# Mutating a nanobody against a putative reverse transcriptase-like protein

Target, a putative reverse transcriptase-like protein from a viral metagenome (possibly a single domain): MIIYVDSSLREACYVPSGQEPTITPYPEPVTVNVGEYKAVILALEWAENRQLEEVEFLTDSQLVINQVSGKWQCKKAHLLPYRDKVRDILLRVSFIPNYTWSLDWIERGRNLAGKVLE

Starting nanobody: DVQLVESGGGVVQPGGSLRLSCVASGYEDSAYDQGWYRQAPGKEREKVAHIKLEFSKTYADSAKGRFTISRDESKNTVYLQMNSLRPEDTAAYYCRAQDLDTFIHYWGQGTLVTVSS

Backbone model:
């Protein structure tokens, strides 16, 4: 299963391939990078609860991908809780016996979740 | 630089056996999650067998009872023992590893398995 992930300043979106988009409004507007993190978290939590066997998460946020993997330092204190939340979820789901996943980058023009939010 | 090299593929008659090997190099001090996938011509890639950090093993329904995944940590090698092979097992077989610290995943280039009468 492929899950496309994106955010605006006001709402998160994730789109499981062949399924209806999920749109979750934020109570207050967020910054770009906080939004990208929140949308990834929502998608990860949704997939964890569905007993899926194989999932590819796609985001157009290079910052999320690189801060989560450790390739980039997370210097801004307000982003640390979100990066740490993503890492906690990914480590936790790695112990689910029949669940495999990837968190990968996709160019913005190919991100179906971004098209939903336009 | 993680590199995965598969070997052990070939041509075998139905009912035969093959043992695939996946040798990893460039592993750091991280723990890795590893598995075998296959892709037949014109089909989507599918998970065949997986071995988790805690040595929990899982198999696709098509592989249960016939295939066995194992790991030799001293050699950084994951094996797929394939018994009672059928023509529908014909595919390219790929090894995957995922680093449990960085969450980066890696693929080998694949090894061909052909089961024909």
């Amino acid at each position: 299963m492929i899950i496309y992930v994106d955010s605006s300043l006001r709402e998160a979106c994730y789109v499981p391939s062949g399924q209806e988009p999920t749109i979750t409004p934020y109570p207050e507007p967020v910054t770009v990078n906080v939004g990208e993190y929140k949308a990834v978290i929502l998608a990860l939590e949704w997939a964890e609860n569905r007993q899926l066997e194989e999932v590819e998460f796609l985001t157009d946020s290079q910052l999320v991908i690189n801060q989560v993997s450790g390739k980039w330092q997370c210097k801004k204190a307000h982003l640390l809780p979100y990066r740490d939340k993503v890492r906690d979820i990914l480590l936790r789901v790695s112990f689910i016996p029949n669940y495999t996943w990837s968190l990968d980058w996709i160019e913005r023009g190919r991100n179906l979740a971004g098209k939903v939010l336009e | 630089d993680v590199q995965l090299v598969e070997s052990g593929g070939g041509v075998v008659q139905p009912g035969g056996s093959l043992r695939l090997s996946c040798v990893a190099s460039g592993y750091e001090d991280s723990a890795y999650d590893q598995g075998w996938y296959r892709q037949a011509p014109g089909k989507e890639r599918e998970k065949v067998a997986h071995i988790k950090l805690e040595f929990s093993k899982t198999y696709a329904d098509s592989a249960k009872g016939r295939f066995t995944i194992s790991r030799d940590e001293s050699k950084n090698t994951v094996y797929l023992q394939m018994n009672s092979l059928r023509p529908e097992d014909t595919a390219a077989y790929y090894c995957r590893a995922q680093d449990l610290d960085t969450f980066i995943h890696y693929w080998g280039q694949g090894t061909l398995v052909t089961v024909s009468s």

The target site combined a helical face running from Arg87 to Phe95, a loop containing Asn98, and a strand carrying Thr100, Trp101 and Ser102, with Ser69 on a nearby helix. The nanobody approached with CDR2, CDR3 and part of its framework. Numbering is sequential along each chain, without an antibody scheme, and all mutations are in the binder.

Every structure and binding effect here was computed, not measured. Each candidate was built on, and compared with, the incumbent, the best design up to that point.

## Candidate 1

Gln98Thr, in CDR3, was predicted to strongly destabilize the complex. The glutamine had packed against target Trp101 and hydrogen-bonded to its backbone. Threonine may be too short for that bond, but the candidate gave no reliable pose to inspect.

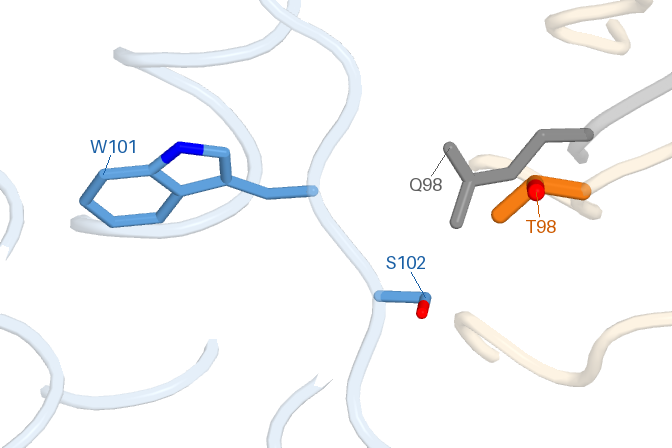
Gln98Thr beside target Trp101 and Ser102, with the old side chain gray, the new one orange and target residues blue. Throughout, dashed lines are the polar contacts of just the one model drawn; the text follows the consensus of the predictions, so the two can differ.

## Candidate 2

Thr58Ser + Asp99Ser + Asp101Arg + His105Thr was predicted to be beneficial and became the incumbent. In CDR2, Ser58 gained a hydrogen bond to target Asn98, while framework Tyr37 began packing against target Glu54. In CDR3, position 99 still had no stable contact, Arg101 gave up the salt bridge to target Arg87, and Thr105 lost the hydrogen bond to target Asp104. Those polar contacts were apparently dispensable, though no single mutation could be credited.

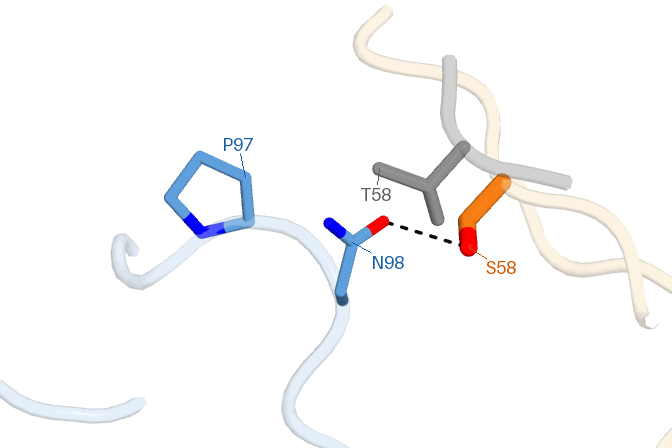
Thr58Ser with target Pro97 and Asn98.

## Candidate 3

For Phe103Asn, in CDR3, the prediction was strongly deleterious. The ring had nestled among target Arg87, Leu90, Leu91 and Trp101, a largely hydrophobic patch. No convincing pose emerged with asparagine, whose small polar amide probably covers such a surface poorly.

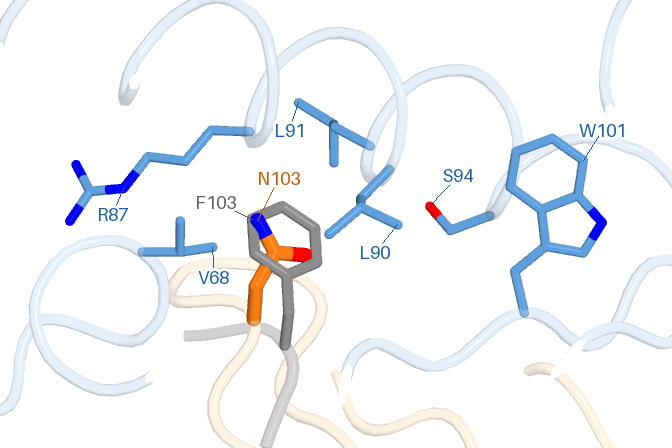
Phe103Asn amid target Val68, Arg87, Leu90, Leu91, Ser94 and Trp101.

## Candidate 4

His50Asn + Arg96Lys + Gln98Leu + Phe103Leu was predicted to destabilize the complex severely. Asn50 lost CDR2 packing against target Asn98, Leu98 could not hydrogen-bond to the target Trp101 backbone, and Leu103 no longer reached target Leu91. Lys96 kept its bond to that backbone. New framework contacts, including a salt bridge from binder Arg45 to target Glu56, evidently did not compensate.

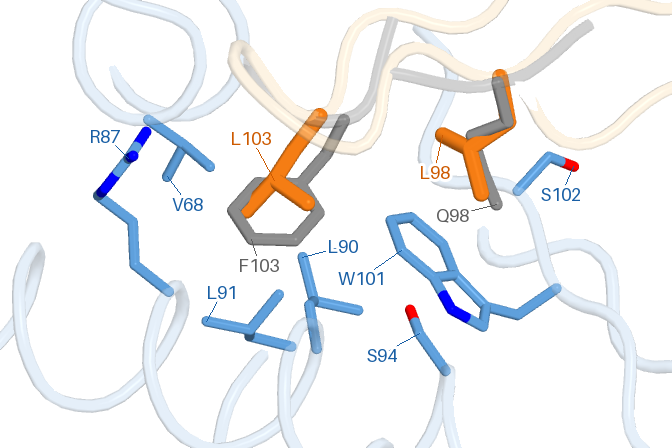
Phe103Leu and Gln98Leu near target Arg87, Leu90, Leu91 and Trp101.

## Candidate 5

A strongly deleterious effect was predicted for Asp33Glu + Ser56Asn + Gln98Lys + Leu100Thr. Of the original residues, only Gln98 had made substantial contact, with target Trp101. Its replacement was a plausible cause, but without a dependable pose the mutations could not be disentangled.

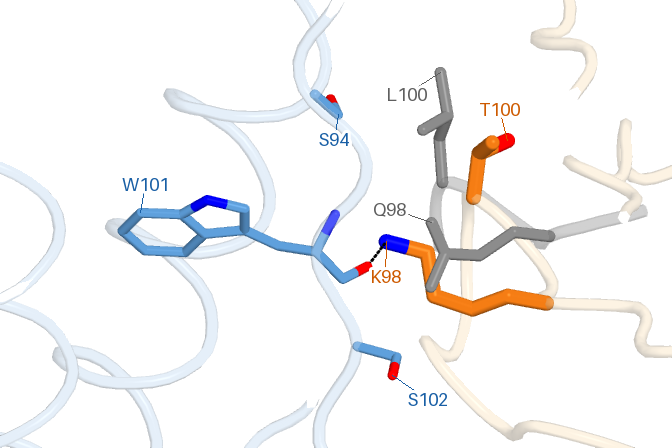
Gln98Lys and Leu100Thr with target Ser94, Trp101 and Ser102.

## Candidate 6

Gln98Thr + Ile104Leu was predicted to be neutral, leaving the incumbent in place. Thr98 lost the backbone hydrogen bond but still packed against target Trp101. In CDR3, Leu104 met target Ser69 as isoleucine had, and Thr105 gained packing against target Ser102. The cost of Gln98Thr in candidate 1 therefore seemed to depend on the surrounding sequence.

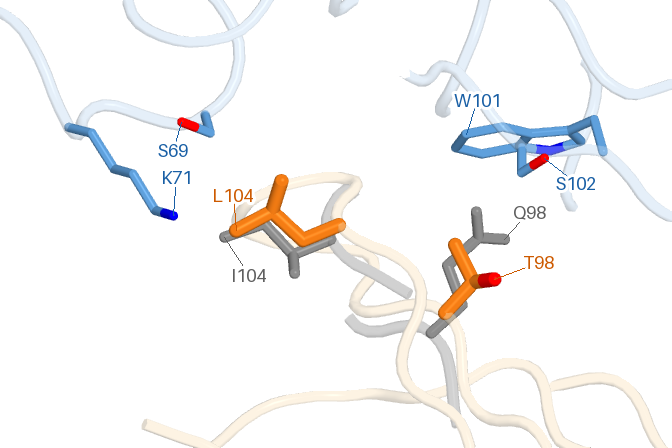
Gln98Thr and Ile104Leu with target Ser69, Lys71, Trp101 and Ser102.

## Candidate 7

With Lys52Asn + Ser56Gly + Thr102Leu + Phe103Tyr, the complex was predicted to be greatly destabilized, and its pose was uncertain. Lys52, in CDR2, had hydrogen-bonded to the backbone of target Ser94 and Tyr99, which the shorter asparagine might not reach. Tyr103 also brought a hydroxyl toward the hydrophobic patch. Either could have contributed.

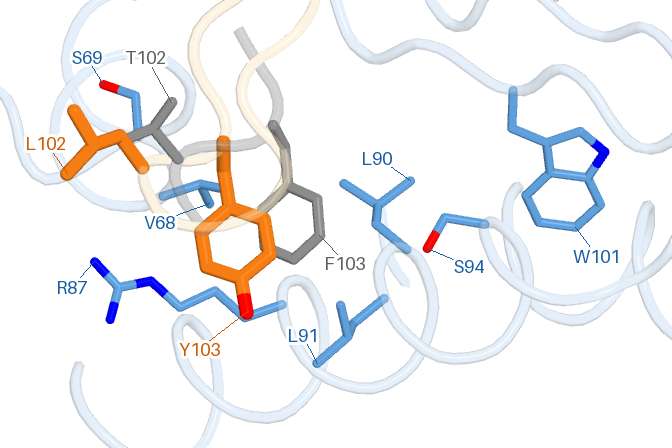
Phe103Tyr and Thr102Leu near target Ser69, Arg87, Leu90, Leu91 and Trp101.

## Candidate 8

Asp33Asn, in CDR1, was predicted to stabilize the complex and was carried forward. Aspartate had only grazed target Ser94, whereas asparagine hydrogen-bonded to its backbone. An amide can donate to a backbone carbonyl and a carboxylate cannot, which likely explains the gain.

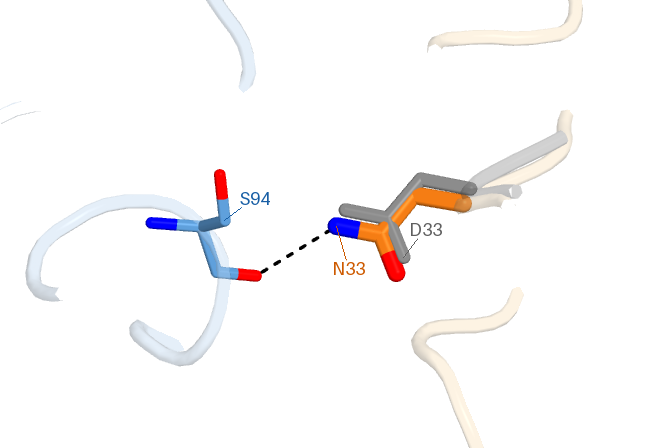
Asp33Asn next to target Ser94.

## Candidate 9

Ser56Ile + Arg96Met + Phe103Gln + Ile104Asn was predicted to be highly deleterious and yielded no trustworthy pose. Methionine could not reproduce the CDR3 arginine's hydrogen bond to target Trp101, and polar amides replaced the side chains packed against the target's hydrophobic patch and Ser69. Several losses may have compounded.

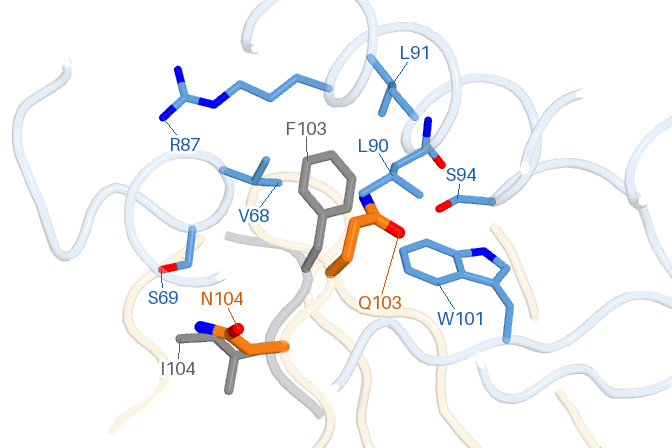
Phe103Gln and Ile104Asn, overlaid on the incumbent's pose, near target Ser69, Arg87, Leu90, Leu91 and Trp101.

## Candidate 10

Strong destabilization was predicted for Arg96Lys + Thr102Pro, with no well-defined pose. Arg96 had bonded to the target Trp101 backbone, and Thr102 had rested against target Ser69. Lysine had preserved that bond in candidate 4, so proline distorting CDR3 was a plausible cause, though neither mutation was tested alone.

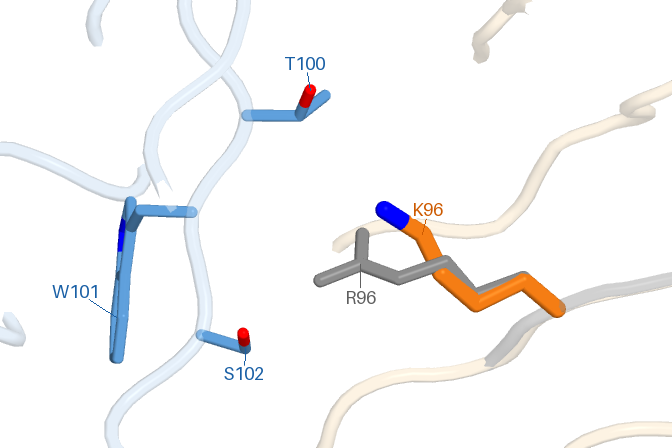
Arg96Lys, overlaid on the incumbent's pose, beside target Thr100, Trp101 and Ser102.

## Candidate 11

Ile104Leu alone was predicted to be neutral and was not kept. Both isomers packed against target Ser69, suggesting that this contact was indifferent to where the side chain branched.

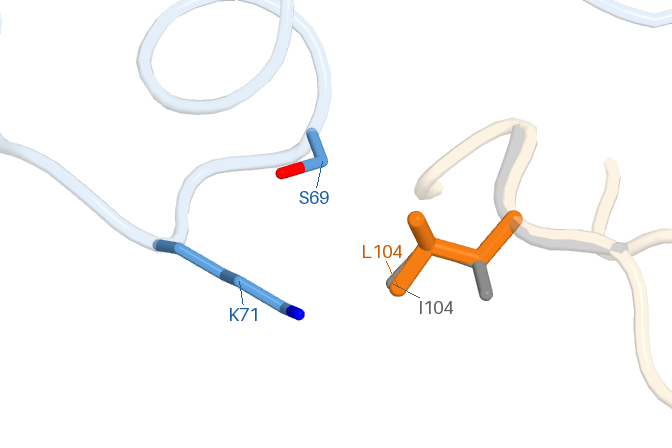
Ile104Leu with target Ser69 and Lys71.

## Candidate 12

Glu28Asp + Tyr32Leu + Ser56Val + Gln98Thr was predicted to be deleterious. The CDR1 positions 28 and 32 had no stable target contact before or after. Val56, in CDR2, gained packing against target Pro97, and framework Tyr37 bonded to target Glu54. However, Thr98 lacked the bond to the target Trp101 backbone, and framework Lys47 lost its bond to target Thr100. These losses may have outweighed the gains.

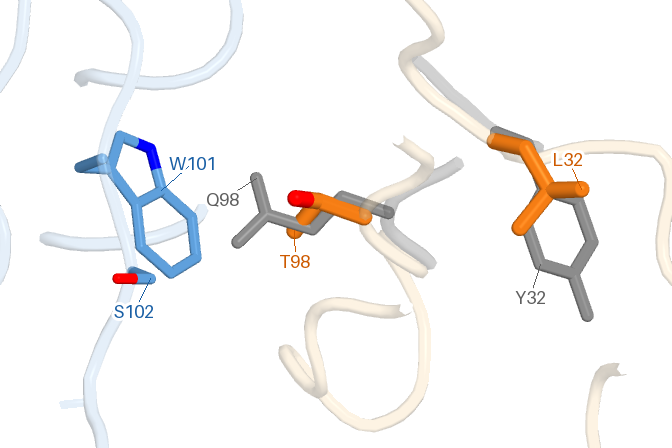
Gln98Thr and Tyr32Leu, shown with target Trp101 and Ser102.

## Candidate 13

Glu54Asp + Ile104Leu was predicted to stabilize the complex, and both mutations entered the incumbent. In CDR2, Glu54 had by then no persistent contact, whereas the shorter Asp54 packed against target Phe95. Leu104 stayed against target Ser69. Because Ile104Leu alone had been neutral on the same incumbent, the gain probably came from Glu54Asp.

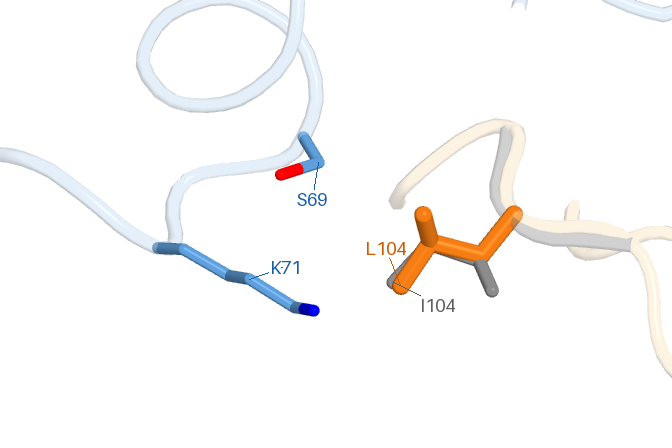
Ile104Leu beside target Ser69 and Lys71.

## Candidate 14

The prediction for Asn33Asp + Lys52Gly + Arg96Ser + Leu100Tyr was severely deleterious, with no credible pose. The mutations removed side chains that had bonded to the target backbone at Ser94, Ile96, Tyr99 and Trp101. Tyrosine might also have crowded the spot where CDR3 Leu100 had packed against target Leu91 and Phe95.

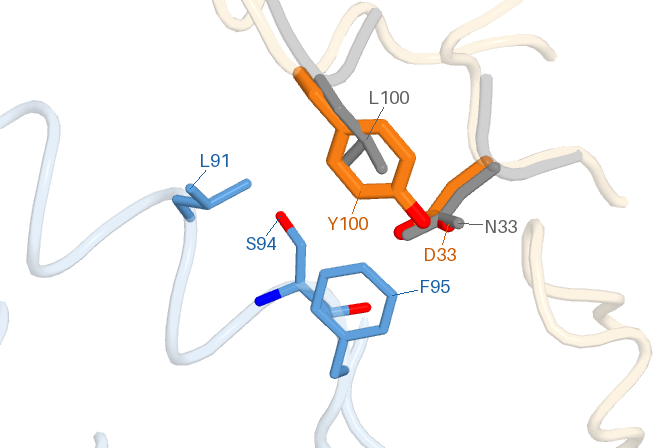
Leu100Tyr and Asn33Asp, overlaid on the incumbent's pose, with target Leu91, Ser94 and Phe95.

## Candidate 15

Thr102Glu + Thr105Leu was predicted to destabilize the complex. Leu105 packed more fully against target Ser102, but the longer, charged Glu102 only brushed target Ser69. Binder His50 also lost contact with target Asn98, and binder Lys52 with the target Ile96 backbone. Weaker packing at position 102 may have contributed.

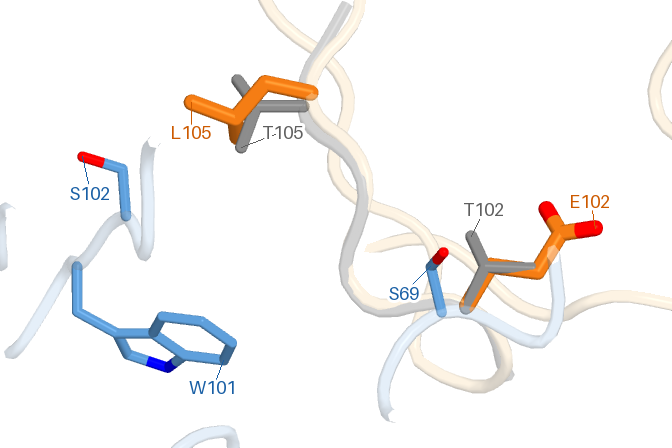
Thr105Leu and Thr102Glu with target Ser69, Trp101 and Ser102.

## Candidate 16

Ser58Thr, a reversion, was predicted to be neutral, so serine stayed. Threonine packed against target Asn98 without the hydrogen bond, and binder Lys47, His50 and Lys52 lost some contacts. That bond thus appeared to contribute little.

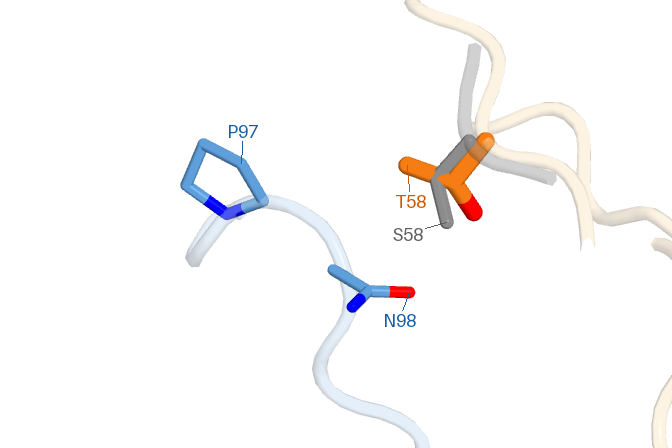
Ser58Thr with target Pro97 and Asn98.

## Candidate 17

Asn33Leu + His50Asn + Asp54Val + Phe103Ile was predicted to be strongly deleterious. The pose shifted, with Ile103 leaving target Arg87 and Leu91 for Val68 and Ser69. Leu33 lost the bond to target Ser94, Val54 left target Phe95, and Asn50 scarcely reached target Thr100. Framework Tyr37 and Lys47 lost hydrogen bonds too, suggesting disruption across the interface.

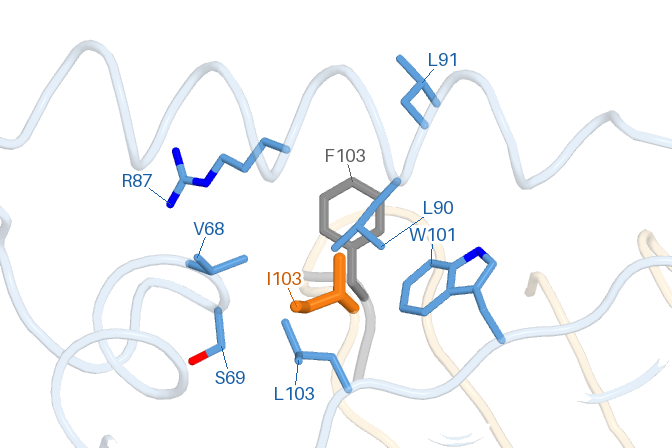
Phe103Ile amid target Val68, Ser69, Arg87, Leu90, Leu91 and Trp101.

## The final design and what the target favors

Candidate 13 was the best design, carrying Asp33Asn + Glu54Asp + Thr58Ser + Asp99Ser + Asp101Arg + Ile104Leu + His105Thr. Its interface was confidently modelled, and it was predicted to form a far more stable complex than the starting nanobody.

Final sequence: DVQLVESGGGVVQPGGSLRLSCVASGYEDSAYNQGWYRQAPGKEREKVAHIKLDFSKSYADSAKGRFTISRDESKNTVYLQMNSLRPEDTAAYYCRAQSLRTFLTYWGQGTLVTVSS

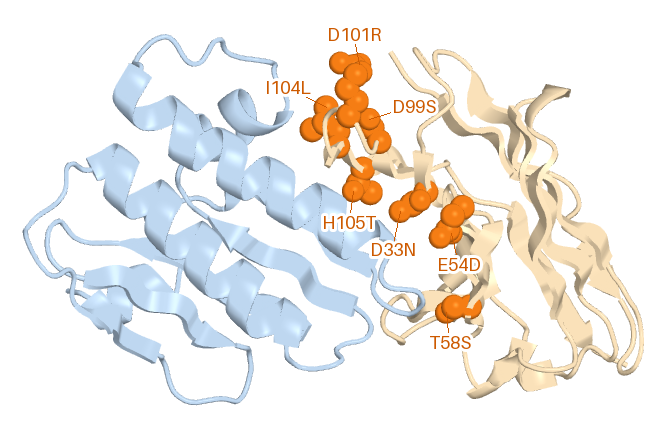
The final complex, with the target pale blue, the binder pale orange and side chains that differ from the start as orange spheres.

The predictions favored phenylalanine at binder position 103, against target Arg87, Leu90, Leu91 and Trp101. Every candidate replacing it fared much worse, although only asparagine was tested alone. Binder Leu100 and Leu53 extended the hydrophobic contact to target Phe95, beside which Asp54 appeared preferable to glutamate.

They also favored side chains that hydrogen-bond to exposed target backbone: binder Asn33 to Ser94, Lys52 to Ser94, Ile96 and Tyr99, and Arg96 and Gln98 to Trp101. Binder Tyr37, Lys47 and His50 supported the interface around target Asn98 and Thr100.

Binder position 104 accepted isoleucine or leucine, position 58 accepted serine or threonine, and the salt bridge to target Arg87 was not required. The predictions argued against a small polar residue at binder position 103, a carboxylate at 33 and, more tentatively, replacing Thr102 or shortening Lys52, Arg96 or Gln98.